# Mutating a nanobody against Invasion associated locus B

The surface this nanobody covered on Invasion associated locus B, a protein from Rhodobacterales, was a patch of beta strands bordered by loops. The strands displayed aromatic and aliphatic side chains along with an arginine, and one loop carried neighbouring acidic residues. All structures and outcomes here came from a structure prediction model, and none was tested by experiment.

Target sequence, possibly a single domain: MGLKSRLLALCLCLAAPAVAQAQDALWPVYVQDNPTRCWIVSTPTDTVASRDGQDVSDNISRDEVLLFVSFWPEDGRVGEISYTGGYQFAVGSTVSLVVGSLAVEMFTEGPMSWAGSPEDDARIIAAMRDGSEVVVTATSTRGTEVADTFNPQGFALAMDDAQVRCAP

Starting nanobody: QVQLQESGGGLVQAGGSLRLSCAGSGRMSSVLTMAWFRQAPGKEREFVSSILMASGSAVYRDSVKGRFTIARDNAANAVYLQMNSLKPEDTAVYYCAALLFPDLERYWGQGTQVTVSS

Structure prediction before any mutation:
């Protein structure tokens, strides 16, 4: 009974130690040396857009869309959240970042945005490590509201890798 | 510096298919994404699709989802755009672009014409 069950588990373990097919790496790590700098980045898994109350998701103009975490340990900057929507944000607007129960308004300049404090960066990162999806909503200079969804799968491992490779 | 060269454009009937290629040279190890943009006469250049070169994760403009597929070949420093079920409104010059880590500088190819006839 128990030996037969343990041997069946060991036979399954002969298959189980085999590396499962590689999961998609949704959060690749990029490293520069001299100076040391890391990025972990992802792209949206879903986008919806509206203008004047109409769905325009199939007709928006944008460049590449990225959510990323930056590490510049020589500058004491380790784990900064940034988002580009691939379009110019409306002047004076903020970007709304929601992850789990956390909502953060991000500052904007042109097509770029960032959280306003290291404390907000850390809270966003913790929620993403815990597996919460990120929804980022912003408004373009044309009045188009765009919501991008990012999948946190693999984020925790990418953060661990970047924190080692770009340690202070 | 990165140099990009597109190929595979041409004339095709509506409902047909084309495959665009973009070959890159130079500092390709610094490339974060490669992307396809297009510009129709009298219109602004618009995003079509991008791919993260390290992961293969792809993003599409909604109007091309299910019809276009972006693919990468890191060994060849290349990306491809398979365009199926082509429509006259897909008529444009298609540009390849590369976005580089860490400064997010963008480099452009010279473009390839795609013309879809009714």
């Amino acid at each position: 009974m128990g030996l037969k069950s343990r041997l069946l588990a060991l036979c399954l373990c002969l298959a189980a130690p085999a590396v499962a097919q590689a999961q998609d790496a949704l959060w690749p790590v990029y490293v520069q040396d001299n100076p040391t700098r890391c990025w972990i980045v992802s792209t949206p898994t879903d986008t919806v857009a509206s203008r004047d109350g109409q769905d325009v998701s199939d007709n928006i103009s944008r460049d590449e869309v990225l959510l990323f975490v930056s590490f510049w340990p020589e500058d004491g900057r380790v784990g900064e959240i940034s988002y580009t929507g691939g379009y110019q944000f409306a002047v004076g607007s903020t970007v709304s970042l929601v992850v789990g129960s956390l909502a953060v308004e991000m500052f904007t300049e042109g097509p770029m945005s960032w959280a306003g404090s290291p404390e907000d960066d850390a809270r966003i990162i913790a929620a993403m490590r815990d597996g919460s999806e990120v929804v980022v909503t912003a408004t373009s200079t044309r009045g188009t509201e765009v919501a991008d969804t990012f999948n946190p799968q693999g984020f925790a491992l990418a953060m661990d890798d970047a924190q080692v490779r770009c340690a202070p | 510096q990165v140099q990009l060269q597109e190929s595979g454009g041409g004339l095709v009937q509506a409902g047909g298919s084309l495959r665009l290629s973009c070959a890159g040279s130079g500092r390709m190890s610094s490339v974060l994404t490669m992307a396809w943009f297009r510009q129709a006469p009298g219109k602004e250049r618009e995003f079509v699709s991008s791919i993260l070169m390290a992961s293969g994760s792809a993003v599409y403009r909604d109007s091309v989802k299910g019809r276009f597929t972006i693919a990468r070949d890191n060994a060849a420093n290349a990306v491809y755009l398979q365009m199926n079920s082509l429509k006259p409104e897909d008529t444009a010059v298609y540009y390849c672009a590369a976005l580089l880590f860490p400064d997010l500088e963008r480099y452009w190819g010279q473009g390839t014409q795609v013309t879809v006839s009714s």

Residues are numbered sequentially along each chain, not by an antibody scheme. Initially, the nanobody's CDR1 reached the target's Y30, V41 and E64, CDR2 lay by the target's P28 and T43, and CDR3 stretched from the target's W39 and R37 to its D63 and E64. Each mutant was made from the running best and compared with it, beginning with the starting nanobody.

## S55T

S55T in CDR2 made the nanobody less likely to bind, by the model. The serine had rested against the target's P28, whereas the mutant had no reliable pose. Threonine adds a methyl group close to the backbone, which may have crowded this turn.

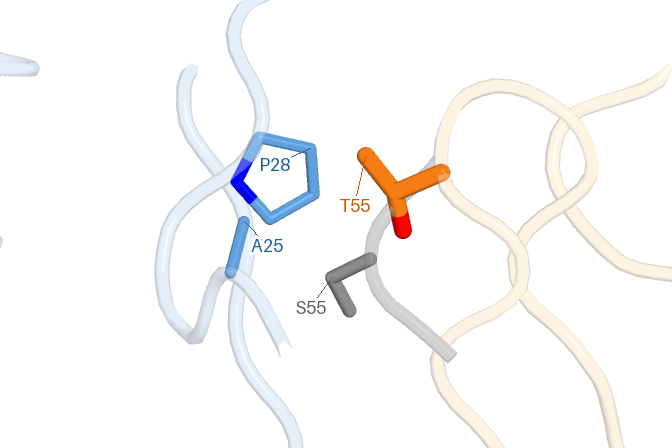
S55T near the target's A25 and P28, with the old side chain in gray, the new one in orange and target residues in blue. Throughout, dashed lines are the polar contacts of just the one model drawn; the text goes by what most predictions agree on, which may be fewer bonds.

## R106I

With R106I in CDR3, the model judged binding far less likely. The arginine had formed salt bridges with the target's D63 and E64. Isoleucine cannot pair with a carboxylate, which probably explains why the mutant could not be placed with confidence.

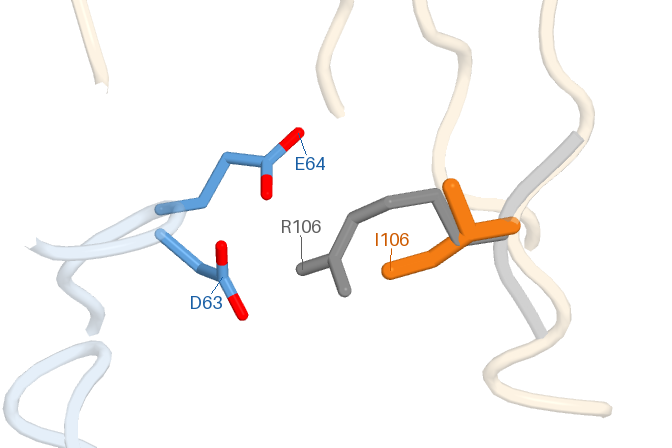
R106I laid onto the earlier design's pose, beside the target's D63 and E64.

## P102R

P102R, also in CDR3, left the nanobody much less likely to bind in the prediction. The proline had leaned on the target's R37, and no dependable pose remained after its replacement. Arginine may have been repelled by R37, or the loop may have needed proline's rigidity.

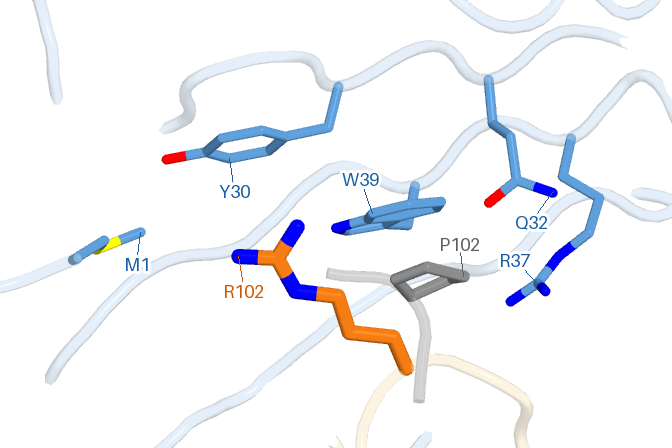
P102R with the target's Y30, Q32, R37 and W39.

## L52I

The CDR2 mutation L52I lowered the modelled likelihood of binding. Leucine had fitted against the target's P28, S42 and T43, but the mutant's placement was uncertain. Isoleucine is the same size and branches nearer the backbone, suggesting that shape mattered here.

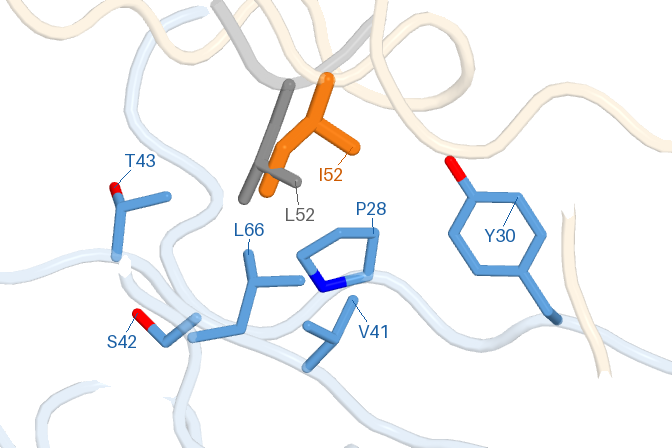
L52I among the target's P28, V41, S42 and T43.

## L99H

L99H in CDR3 was far less likely to bind, according to the model. The leucine had lain against the target's E64, and the histidine mutant found no convincing pose. An acid can look like an invitation for a polar partner, but leucine's nonpolar packing was perhaps more useful.

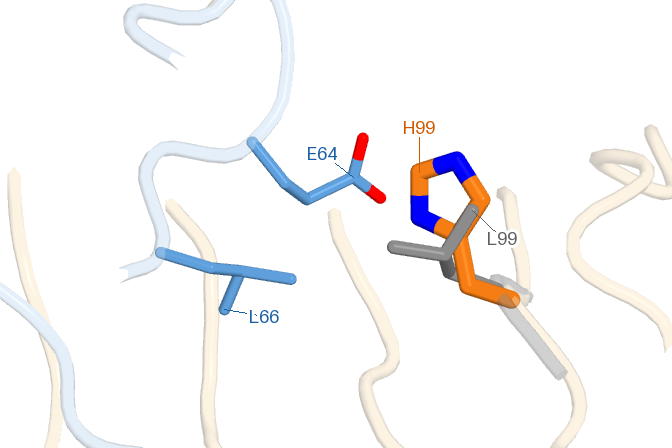
L99H laid onto the earlier design's pose, near the target's E64 and L66.

## L52I/R106I

Combining L52I and R106I made predicted binding much less likely. The pair replaced both the leucine by the target's P28 and the arginine paired with its D63 and E64, and the pose was unreliable. Each mutation had been unfavorable alone, and neither rescued the other.

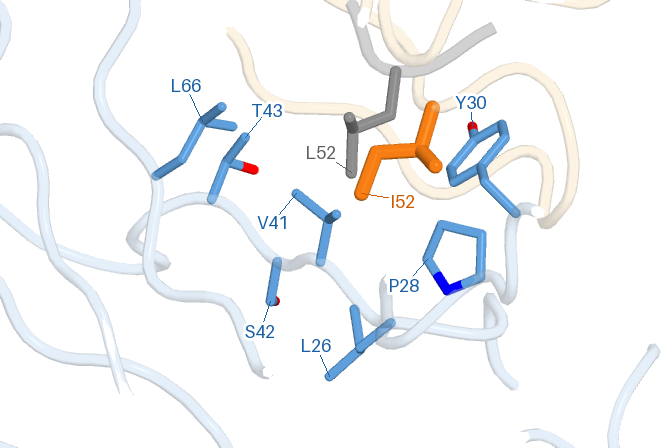
L52I from the double mutant, with the target's P28, V41, S42 and T43.

## L52F

For L52F, the modelled chance of binding fell steeply. No trustworthy arrangement replaced the leucine's contacts with the target's P28, S42 and T43. Phenylalanine is also hydrophobic, but its broad, flat ring probably did not fit the space.

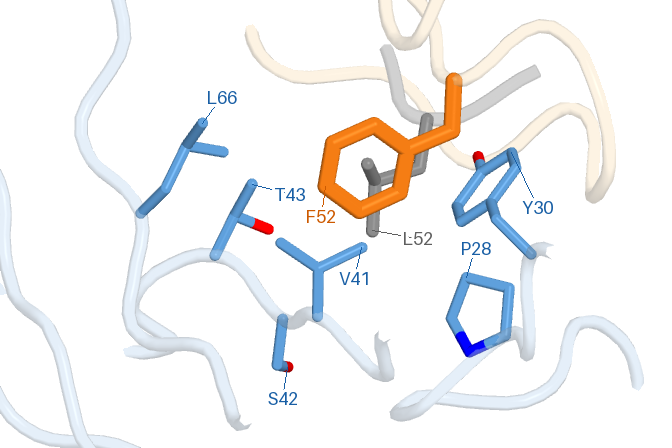
L52F beside the target's P28, Y30, S42 and T43.

## A54N

A54N in CDR2 made the nanobody far more likely to bind, by the model. Alanine had simply rested on the target's P28 and Y30. Asparagine gave up the P28 contact, stayed against Y30 and hydrogen-bonded to the backbone of the target's V29. The nanobody's backbone at N54 and M53 also gained hydrogen bonds to Y30.

Elsewhere, the nanobody's L32 lost contact with the target's V41, and its framework E44 lost a salt bridge to the target's R142. The new bonds apparently outweighed these losses, plausibly because a short amide is well suited to pairing with exposed strand backbone. A54N became the running best.

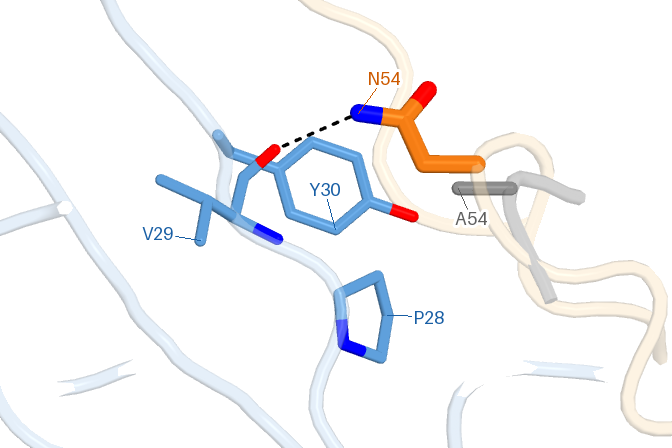
A54N with the target's P28, V29 and Y30.

## L52T

Added to the A54N design, L52T was predicted to be much less likely to bind. In this background the leucine had touched the target's P28 and T43, while the threonine mutant had no settled pose. Smaller, polar and branched near the backbone, threonine probably filled the site poorly.

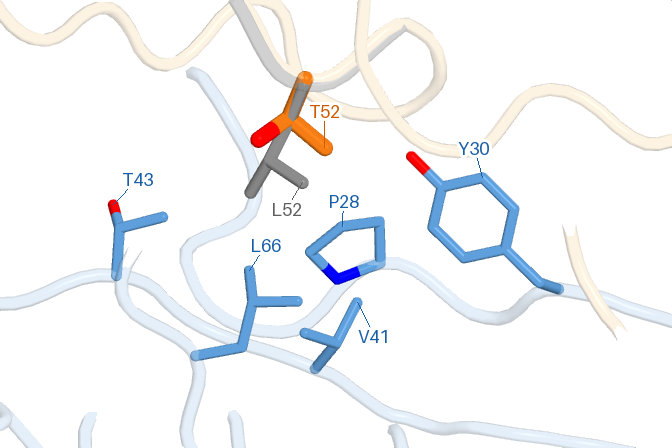
L52T laid onto the earlier design's pose, near the target's P28, V41 and T43.

## L99N

The model rated L99N far less likely to bind. The leucine had still been lying against the target's E64, and the mutant could not be positioned reliably. As with histidine, a polar group seemed a poor substitute, whether at the interface or in supporting CDR3.

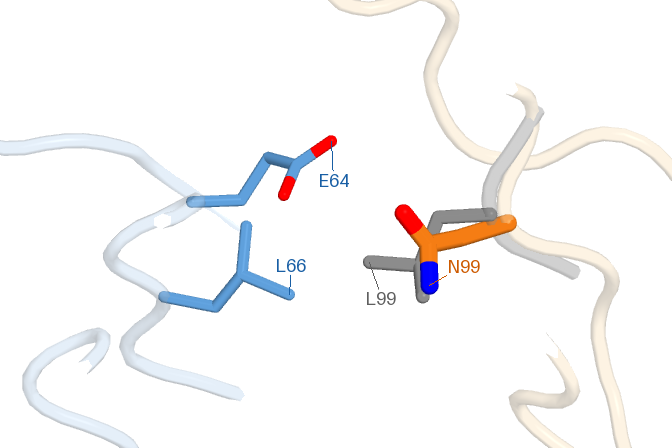
L99N laid onto the earlier design's pose, beside the target's E64 and L66.

## G56Y

G56Y in CDR2 sharply reduced the predicted likelihood of binding. Glycine had made no consistent target contact, and tyrosine only grazed the target's D24. The nanobody's L32 regained the target's V41, and its S57 gained a hydrogen bond to the target's T43, so the contacts did not explain the drop. The turn may have depended on backbone angles that glycine adopts most easily.

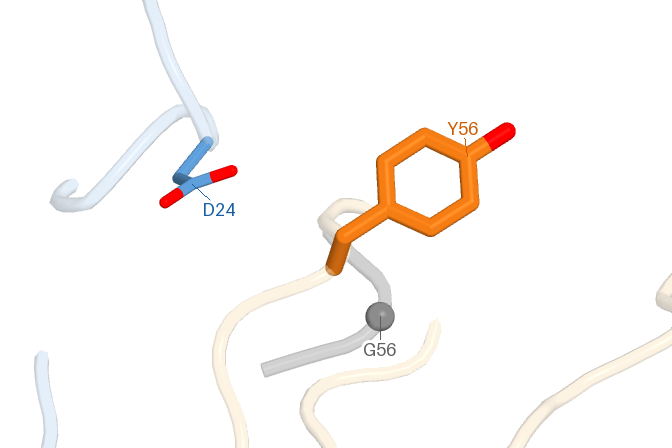
G56Y next to the target's D24.

## L52V

L52V came out much less likely to bind in the model. The leucine's packing against the target's P28 and T43 gave way to an uncertain pose. Valine is nonpolar but shorter, and may have lacked the reach.

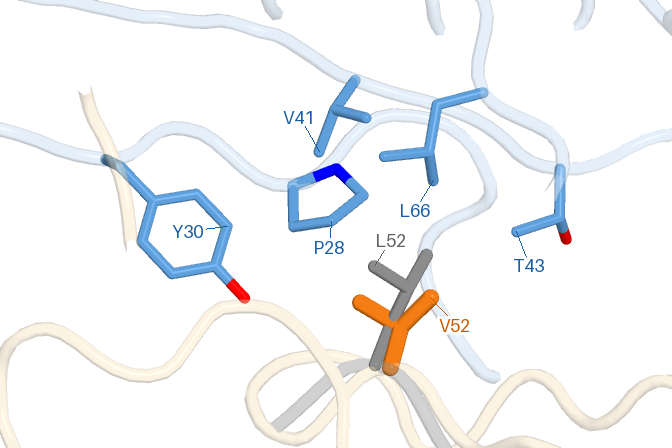
L52V among the target's P28, Y30, V41 and T43.

## L52Y

With L52Y, predicted binding again became far less likely. Tyrosine put a large ring where leucine had met the target's P28 and T43, and no credible pose emerged. Smaller, larger and differently branched residues had now all fared worse, pointing to a site matched to leucine's shape.

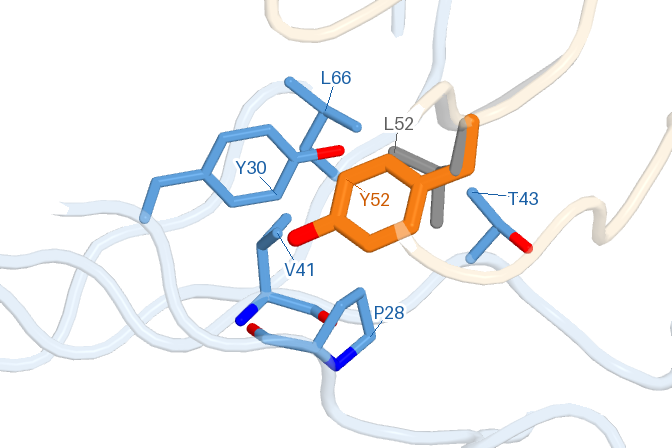
L52Y laid onto the earlier design's pose, with the target's P28, Y30, V41 and T43.

## L32P/S50K

L32P in CDR1 together with S50K in CDR2 gave a mutant far less likely to bind, by the model. The leucine had packed against the target's Y30 and W39 and hydrogen-bonded to Y30 through its backbone, while the serine had only brushed the target's E64. The mutant's pose was unresolved. Proline lacks a backbone NH and could have distorted CDR1, and lysine could have been too bulky, but neither was tested alone.

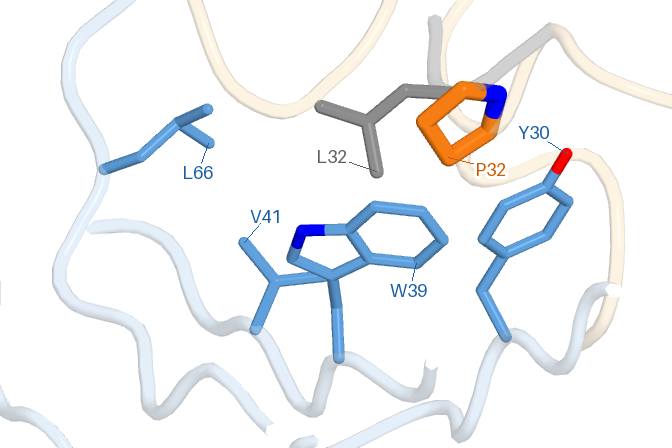
L32P from the double mutant, near the target's Y30, W39, V41 and L66.

## F101L/P102K

The CDR3 pair F101L/P102K greatly lowered the modelled chance of binding. Phenylalanine had covered the target's Y30, V31, Q32 and W39, and proline had touched its Q32 and R37. The mutant lacked a reliable pose. Like P102R, it traded proline for a positive charge near the target's R37, a plausible cause that this pair could not isolate.

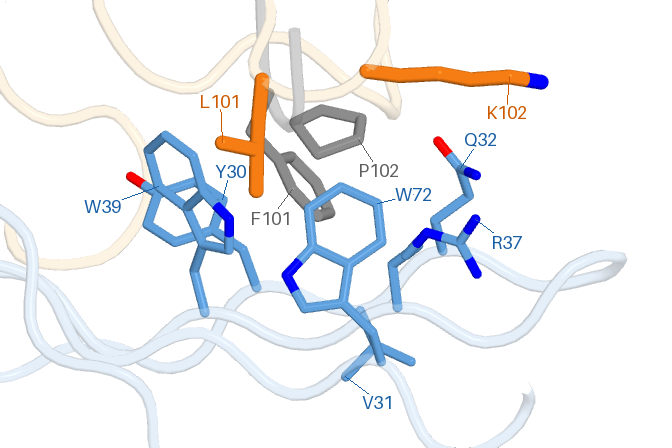
F101L/P102K laid onto the earlier design's pose, with the target's Y30, Q32, R37 and W39.

## S55G

S55G made the nanobody more likely to bind, the model predicted. Serine had rested on the target's P28, whereas glycine formed a backbone-to-backbone hydrogen bond with the target's A25, and the nanobody's N54 now packed against P28. Together with S55T, this suggested that the turn benefited from less bulk and more backbone freedom. A54N/S55G became the running best.

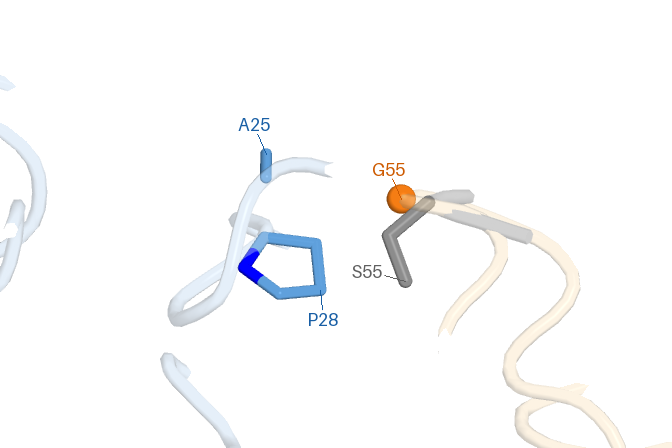
S55G beside the target's A25 and P28.

## M53W/F101L

By the model, M53W in CDR2 with F101L in CDR3 raised the likelihood of binding. Tryptophan kept methionine's backbone hydrogen bond to the target's Y30, with no new contact of its own. Leucine retained phenylalanine's packing on the target's Y30 and W39, lost V31, and replaced packing on Q32 with a hydrogen bond from its own backbone.

Nearby, the nanobody's L32 and L104 gained the target's F68, and its L52 gained the target's V41. The nanobody's L32 left the target's W39 and L66, and its N54 left P28. The interface seemed to have resettled, though neither mutation could be credited alone. Leucine at 101 was evidently acceptable here, which cast more suspicion on P102K in the earlier pair. Both mutations joined the running best.

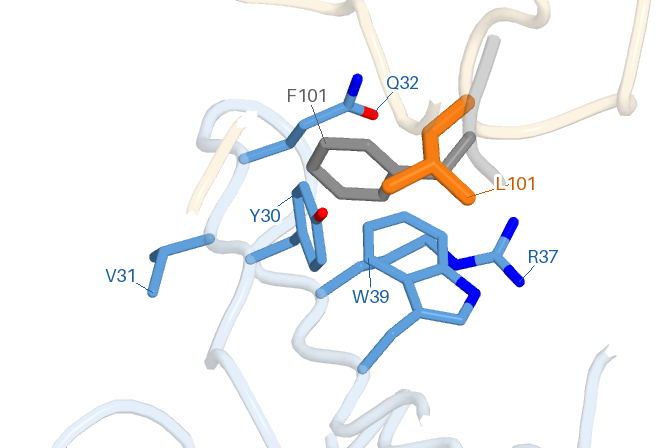
F101L from the double mutant, with the target's Y30, V31, Q32 and W39.

## T33S

T33S in CDR1 left the nanobody about as likely to bind as before, by the model. Serine made the same hydrogen bond to the target's E64 as threonine had, so the methyl group appeared dispensable. The running best kept T33.

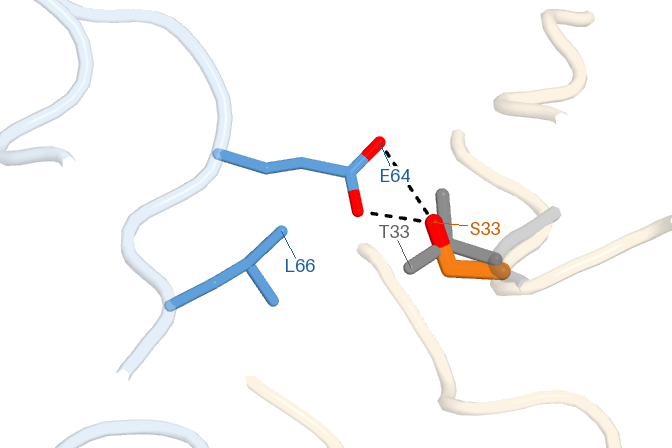
T33S near the target's E64 and L66.

## What the predictions favored on this target

The best design overall was M53W/A54N/S55G/F101L. It had a confidently predicted interface and was, by the model, far more likely to bind than the starting nanobody.

Final sequence: QVQLQESGGGLVQAGGSLRLSCAGSGRMSSVLTMAWFRQAPGKEREFVSSILWNGGSAVYRDSVKGRFTIARDNAANAVYLQMNSLKPEDTAVYYCAALLLPDLERYWGQGTQVTVSS

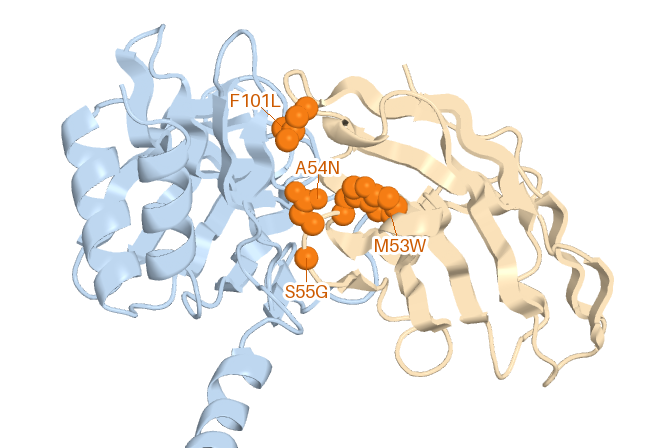
The whole final complex, with the target in pale blue, the nanobody in pale orange and side chains that differ from the start as orange spheres.

The predictions favored hydrogen bonding along the target's V29 and Y30. Asparagine at nanobody position 54, the largest gain, reached the V29 backbone, while the nanobody's backbone at 32, 53 and 54 bonded to Y30. Glycine suited the turn at 55 and 56, although the bond from G55 to the target's A25 was not among the final contacts.

Hydrophobic packing surrounded these bonds. Nanobody position 52 called specifically for leucine, against the target's P28, V41, S42 and T43. The nanobody's L32, L101, P102 and L104 together covered the target's Y30, W39, V41, F68 and M112, with L101 favored in the company of W53. At the target's acidic E64, the model preferred arginine at nanobody position 106 and accepted either small hydroxyl residue at 33.

The changes to avoid, on these predictions, were reshaping the nanobody's L52, adding bulk at 55 or 56, making 99 polar, removing the charge at 106, introducing L32P with S50K, and replacing P102 with a positive residue near the target's R37.